A tyrosine on one of the target's strands sits amid the site, with leucines on nearby strands and an aspartate on an adjoining loop. The target is a phosphatidylglycerol/phosphatidylinositol transfer protein from Pleosporales, possibly one domain of it, and the binder is a nanobody. All structures and outcomes here are computed, and none has been confirmed by experiment.

Target sequence: MHLLVFWLFLCHDSLAAQALKSRAVPPGDTPFRFCNDTKNADIFTIGLIQLDPKPVLIDQVFHVNAYGNFSKDVPGNSTLKAHGVYENYHPGHNFTTNFCDYVVSIDQIGNDQCPPKKGPALVVFEGFTSPWDLPFGHYSWRFEAFTPQQERLFCVEADVCLDRDDDDPRNGDTCPPVKERGSYIRELQHFIANR

Starting nanobody: QVQLQESGGGLVQAGGSLRLSCAASGRNVGDYNFAWFRQTPGKEREFVAAIISVDDFTLYADSVKGRLTISRGNAKNTVSLQMNVLKPDDTAVYYCAAYQVRSGKIYYYWGQGTQVTVSS

In silico complex, binder last:
Amino acid sequence: MHLLVFWLFLCHDSLAAQALKSRAVPPGDTPFRFCNDTKNADIFTIGLIQLDPKPVLIDQVFHVNAYGNFSKDVPGNSTLKAHGVYENYHPGHNFTTNFCDYVVSIDQIGNDQCPPKKGPALVVFEGFTSPWDLPFGHYSWRFEAFTPQQERLFCVEADVCLDRDDDDPRNGDTCPPVKERGSYIRELQHFIANR
Amino acid sequence: QVQLQESGGGLVQAGGSLRLSCAASGRNVGDYNFAWFRQTPGKEREFVAAIISVDDFTLYADSVKGRLTISRGNAKNTVSLQMNVLKPDDTAVYYCAAYQVRSGKIYYYWGQGTQVTVSS
Repeated sequence: MHLLVFWLFLCHDSLAAQALKSRAVPPGDTPFRFCNDTKNADIFTIGLIQLDPKPVLIDQVFHVNAYGNFSKDVPGNSTLKAHGVYENYHPGHNFTTNFCDYVVSIDQIGNDQCPPKKGPALVVFEGFTSPWDLPFGHYSWRFEAFTPQQERLFCVEADVCLDRDDDDPRNGDTCPPVKERGSYIRELQHFIANR
Repeated sequence: QVQLQESGGGLVQAGGSLRLSCAASGRNVGDYNFAWFRQTPGKEREFVAAIISVDDFTLYADSVKGRLTISRGNAKNTVSLQMNVLKPDDTAVYYCAAYQVRSGKIYYYWGQGTQVTVSS
């Protein structure tokens, strides 16, 4: 009885220690969050995400700055998968592309080209919110990346509401104003004041 | 533009400690990210540590984790690298850098470097 209970505690402690090392780092004032199933085995442990501009605007290029650590080299034929749901219209849309297709900059020791190498890195992703493809409204996104061997790099989710830009008097008709969504307003104001 | 001045380098015995300092001057220096790099002759520059303007988030190279600590002063115009349990392999020129990420591009400003020598 005593030895059996001791072994059960050791197993539970080990699993809890692994879960604690899987960084539950909320991005600062961004819509990004880690997926509920984020794993210690994920290759890219993201410590900070920054969004530029903040908030994401319609008909604009945007960048996602991901600071983190790669536990191994990333193969060049790794994939990025995105799943998006517009206004709860299921089953949603899936996109798969080469991981590097959306990477515009990498800052790493001895490597400024995609794919990334093992070690600490800044990876800058680029996207575009085409008004032809993206009606105004709420989007739930899930982004995952995988090696060809199906080892996951990362998983992040974001809830984004797209409306007309700040200069349009109809901004807020579809989505709450950025300042009502809290920290987006503070980050946008800070970003603009420091440009 | 940002101008950077390193200080605190010198000669130290193995197992000793040293504190490097980087003074930043210019507009909005508190909004910059800062990093320390090091370089030995004939080798590429090696990342040591970074401190990100948001939340003072820190990153470290595996070779220095637990021994070196980056920090930023309360006024955000000074960045330090506390170096403990120094090894001969830590001998290098240490460079302070400030950087920004703007429109998907990374822009660096470099200090002149300060020599750290760790003797056996």

Numbering runs sequentially along each chain, without an antibody scheme. Each trial places mutations in the incumbent, the best nanobody so far, and is judged against it.

In the event of Asn33Asp, Phe57Glu and Tyr108Gly, predicted affinity falls sharply. In the starting design, Asn33 of CDR1 hydrogen-bonds to target Tyr67, Phe57 of CDR2 rests on target Gly47 and Leu48, and Tyr108 of CDR3 packs against and hydrogen-bonds to target Asp107. The variant has no reliable pose. Losing both rings is a plausible cause, though the mutations cannot be separated.

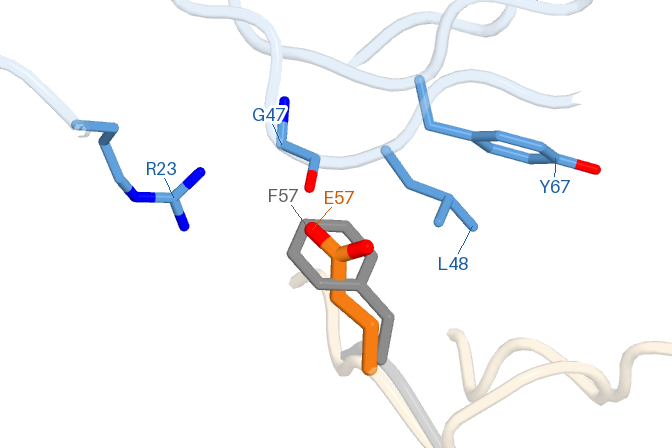
Phe57Glu laid onto the earlier pose near target Gly47, Leu48 and Tyr67, with the old side chain gray, the new one orange and target residues blue. Throughout, dashed lines are the polar contacts of just the one model drawn; the discussion ignores those that don't recur across predictions.

Val54Asp with Ser103Gly is worth a look, because it improves modelled binding. In CDR2, Asp54 keeps the valine's packing on target Leu48 and reaches target Gln50, whose amide is a natural hydrogen-bond partner for a carboxylate. Binder Phe57 also gains contact with target Tyr67. CDR3 position 103 only grazes target Asp52 and His63 either way, so the new hydrogen bond is the likelier explanation. Both mutations carry forward.

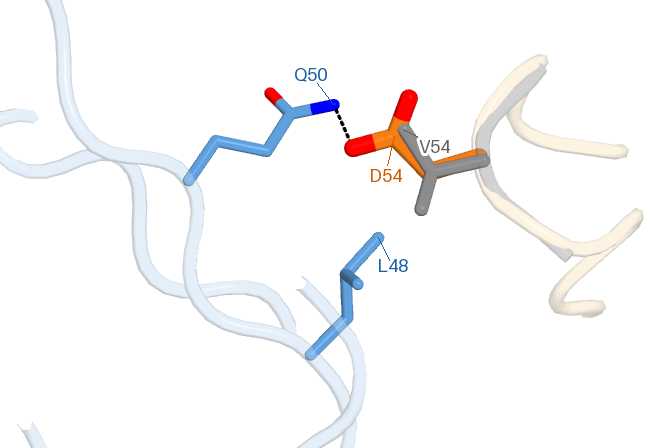
Val54Asp beside target Leu48 and Gln50.

In this binder, Asn33Leu, Phe57Asn and Lys105Met greatly reduce predicted binding. Leu33 touches target Tyr67 but cannot hydrogen-bond to it, and Asn57 gives up the ring's packing to skim target Pro27 and Gly47. CDR3 position 105 stays marginal. The pose shifts and binder Asp54 loses target Gln50, suggesting a weakened CDR2 foothold.

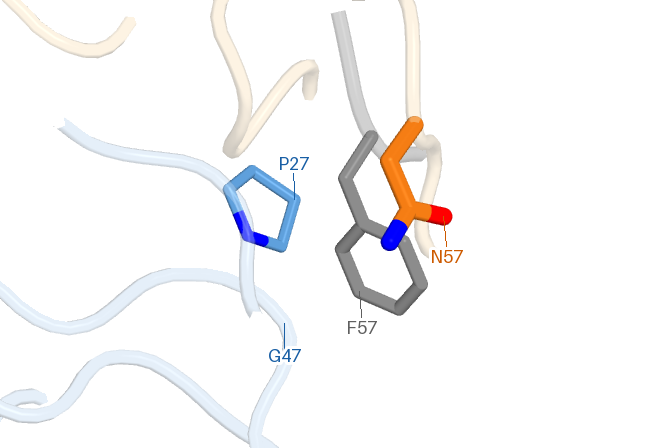
Phe57Asn near target Pro27 and Gly47, with the old binder laid onto the new pose.

The thing to know about Asn33Ser with Ile106Asn is that it greatly weakens the computed interaction. The pair shortens the binder's hydrogen-bond partner for target Tyr67 and puts an amide where its CDR3 isoleucine lay against target Ser105, Asp107 and Leu122. No trustworthy pose emerges, and either mutation could be responsible.

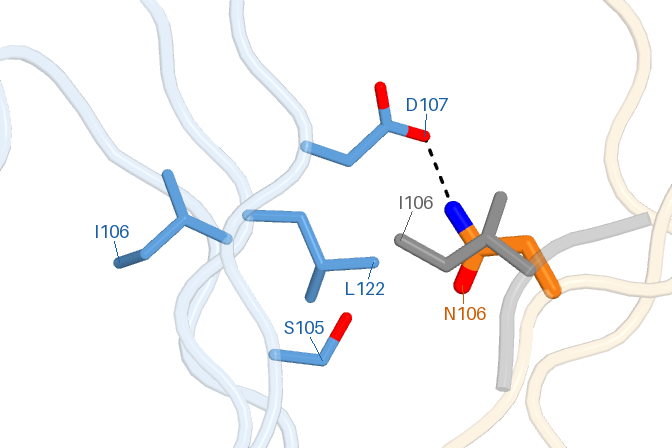
Binder Ile106Asn with target Ser105, Ile106, Asp107 and Leu122.

On this prediction, Tyr108Lys would make binding weaker. The lysine still packs on target Asp107 and replaces the hydrogen bond with a salt bridge. However, binder Phe47 loses target Ile109 and binder Phe57 leaves target Tyr67. Those losses may outweigh the charge pair and the packing gained elsewhere.

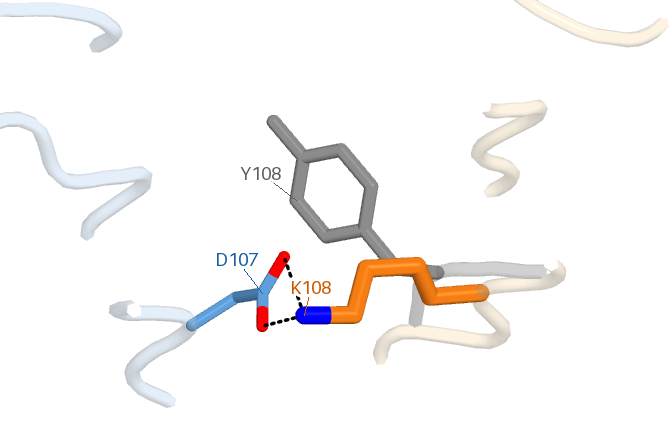
Tyr108Lys at target Asp107, with the old binder laid onto the new pose.

In terms of binding the target, Asp54Gly, Tyr99Asn and Val101Ile presumably make the binder far inferior to the incumbent, as modelled. Gly54 has no side chain to hold target Leu48 or Gln50, and binder Phe57 slips off target Tyr67. In CDR3, Asn99 makes only glancing contact, while Ile101 adds target Leu122 to its packing on Asn65. That gain apparently cannot offset the losses.

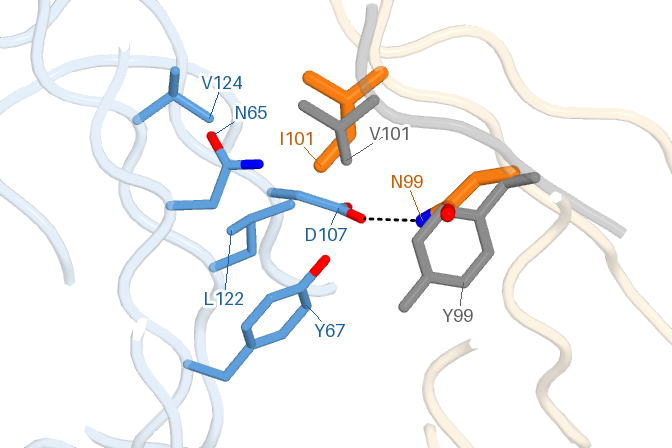
Val101Ile and Tyr99Asn among target Asn65, Tyr67, Asp107 and Leu122.

In the event of Asn33Arg alone, predicted affinity drops steeply. A small amide that hydrogen-bonds to target Tyr67 becomes a long, charged side chain, and the model finds no convincing pose. Crowding is one possible cause. Smaller replacements also fared badly, albeit alongside other mutations, so the fit may be particular to asparagine.

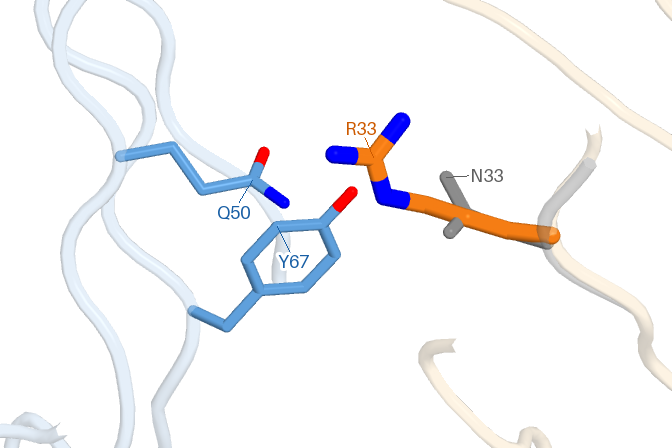
Asn33Arg laid onto the earlier pose near target Gln50 and Tyr67.

The combination of Ile52Met, Asp54Thr and Phe57Ile merits a look, because it severely impairs predicted binding. All three original CDR2 residues pack on target Leu48, and Ile52 and Phe57 also meet target Tyr67. The replacements yield no dependable pose, which suggests that this patch needs matching shape as well as hydrophobicity.

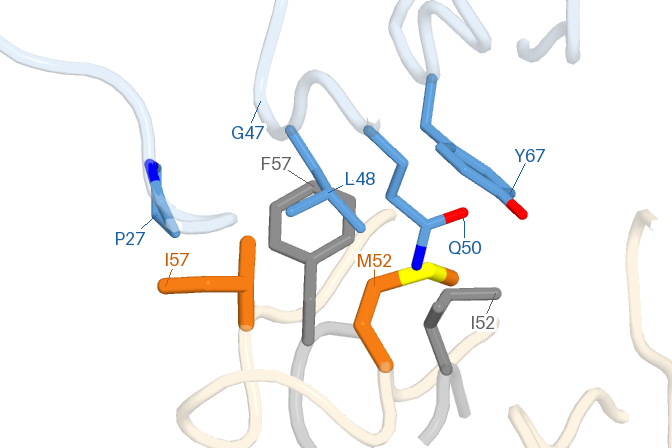
Phe57Ile and Ile52Met around target Gly47, Leu48, Gln50 and Tyr67.

In this binder, Gly104Ile and Tyr108Glu sharply reduce computed binding. Gly104 in CDR3 had a backbone hydrogen bond to target Ser105, and a branched residue may not tolerate the same conformation. Glu108 would bring a like charge to target Asp107. Without a credible pose, both explanations remain inferences.

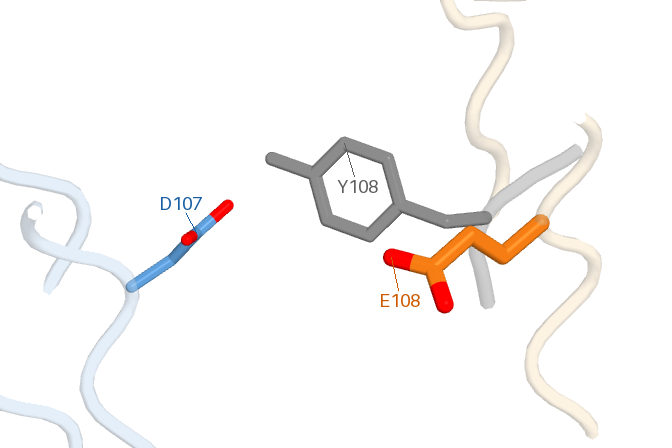
Tyr108Glu laid onto the earlier pose beside target Asp107.

The thing to know about Asn28Gly, Asp55Glu and Arg102Lys is that together they strengthen the predicted interaction. In CDR2, position 55 trades a salt bridge with target Arg181 for packing on target Pro27, while binder positions 28 and 102 have no lasting contact before or after. Binder Leu59 moves from target Tyr67 to Pro120, and binder Asn33 loses its hydrogen bond, so that bond is evidently dispensable. The contacts do not clearly explain the gain. All three mutations carry forward.

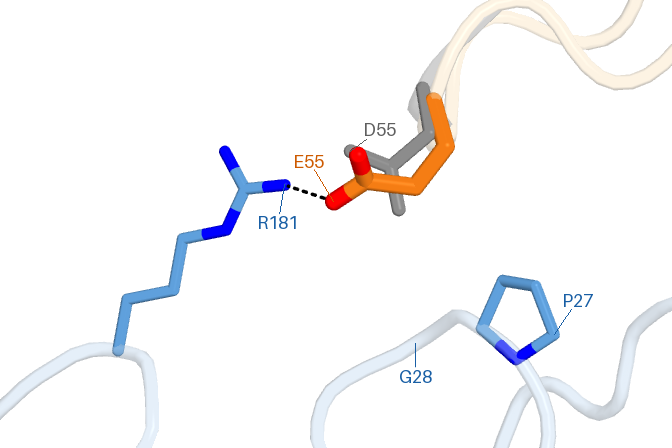
Asp55Glu with target Pro27, Gly28 and Arg181.

On this prediction, Tyr108Lys in the new incumbent would make binding weaker. The salt bridge to target Asp107 forms again, but the tyrosine's packing there is lost. Binder Asp54 and Glu55 also come off target Leu48 and Pro27, despite gains elsewhere. A charge pair alone seems insufficient to replace the ring.

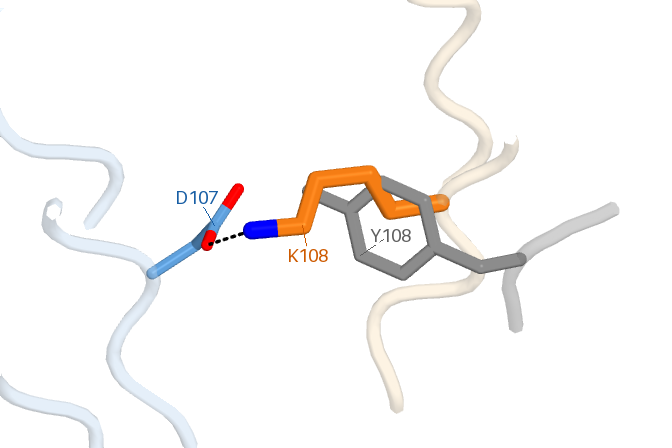
Tyr108Lys facing target Asp107.

For target binding, Ser53Arg, Glu55Leu and Thr58Pro leave the binder far inferior to the incumbent in the model. Of these CDR2 residues, only Glu55 had a steady contact, with target Pro27, yet no reliable pose survives. A bulky arginine or a backbone-restricting proline could disturb the neighbours that grip target Leu48.

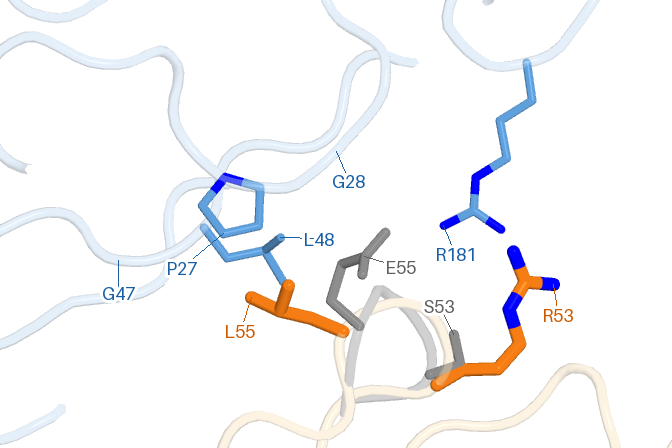
Glu55Leu and Ser53Arg laid onto the earlier pose near target Pro27, Gly47, Leu48 and Arg181.

In the event of Tyr99Phe, Gln100Leu and Tyr108Lys, predicted affinity increases. Binder Tyr99 has by now come to pack on and hydrogen-bond to target Tyr67. Phe99 gives up the bond but spans target Tyr67 and Leu122, a good setting for a nonpolar ring. Lys108 packs on target Asp107 and forms the salt bridge, while Leu100 stays off the interface and binder Asp54 loosens its hold. Since the lysine lost ground alone, the gain appears to need one or both companions. All three carry forward.

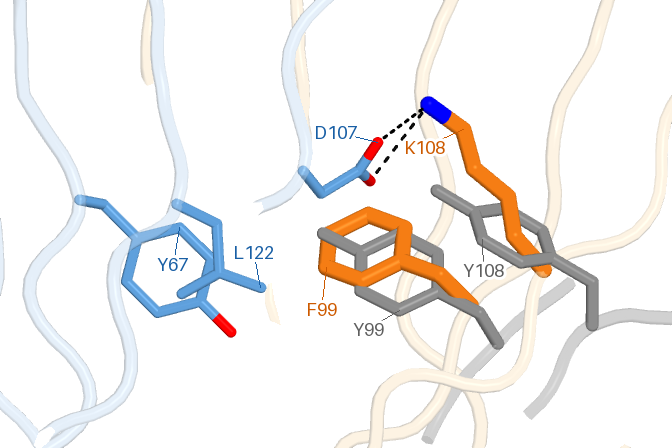
Tyr99Phe and Tyr108Lys with target Tyr67, Asp107 and Leu122.

Val101Ser with Gly103Ser deserves a look, because it badly impairs modelled binding. Ser101 swaps packing on target Asn65 for a hydrogen bond, and the backbone of Ser103 bonds to target Asp52. These bonds compete with water and may not repay the loss of the valine's nonpolar surface or the glycine's flexibility.

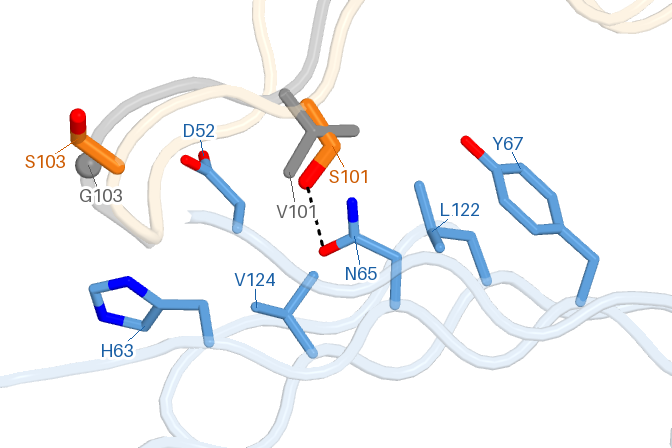
Val101Ser and Gly103Ser near target Asp52, His63 and Asn65.

In this binder, Asp54Val, Glu55Asp and Lys102Arg leave predicted binding about the same. All three restore starting residues at positions now doing little: 54 only brushes target Gln50, and the others make no stable contact. Their value probably depends on the pose. The incumbent stays.

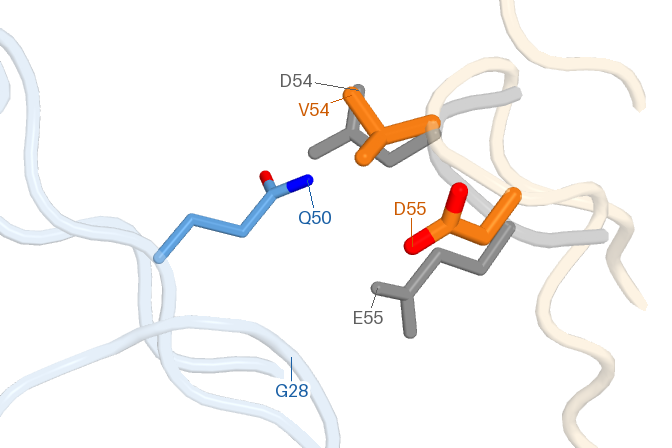
Asp54Val and Glu55Asp near target Gly28 and Gln50.

The thing to know about Ile106Gly is that it strengthens the computed interaction. The binder's isoleucine packed on target Ser105, Ile106, Asp107, Leu122 and Val124, whereas glycine only grazes target Ile106 and Gln108. The pose shifts, costing some contacts but returning binder Phe47 to target Ile109, Asp54 to target Leu48 and Phe57 to target Gly47. Removing the side chain may let the whole nanobody seat better. The mutation is kept.

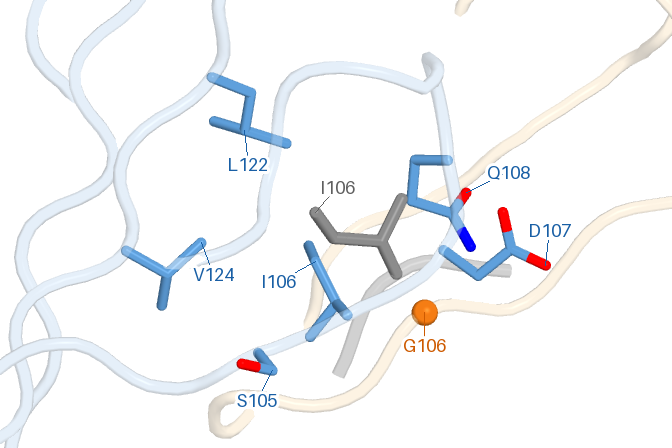
Binder Ile106Gly with target Ile106, Asp107, Gln108, Leu122 and Val124.

This last variant is the best overall, with a confidently modelled interface and far better predicted binding than the start. It carries Asn28Gly, Val54Asp, Asp55Glu, Tyr99Phe, Gln100Leu, Arg102Lys, Ser103Gly, Ile106Gly and Tyr108Lys.

Final nanobody: QVQLQESGGGLVQAGGSLRLSCAASGRGVGDYNFAWFRQTPGKEREFVAAIISDEDFTLYADSVKGRLTISRGNAKNTVSLQMNVLKPDDTAVYYCAAFLVKGGKGYKYWGQGTQVTVSS

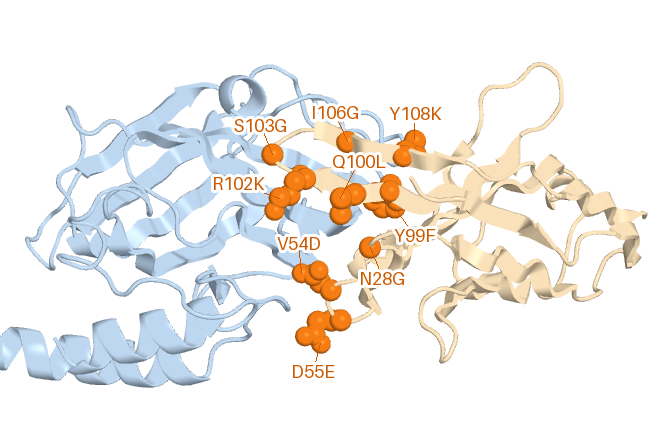
The final complex, with the target pale blue, the binder pale orange and side chains that differ from the start as orange spheres.

The predictions favor nonpolar cover over target Leu48 and Tyr67, supplied by binder Ile52 and aromatic Phe57, with Leu59 bridging target Tyr67 and Pro120 and Asp54 hydrogen-bonding to target Gln50. Target Ile109 takes aromatic partners: framework Phe37 and Phe47, and Phe99 in its final position.

In CDR3, they favor a nonpolar Val101 against target Ile106 and glycines at 103, 104 and 106, the first two offering backbone hydrogen bonds to target Asp52 and His63. Binder Lys102 pairs with target Asp52, while Lys108, favored only in combination, ends up bonding to the backbone of target Asp107 and Gln108.

The predictions disfavor arginine at binder position 33. From combined mutations, they also caution against other replacements of Asn33, loss of the Phe57 ring, serine at 101, bulk at 104 and an acid at 108. An added salt bridge or hydrogen bond is no assurance of gain when the surrounding packing suffers.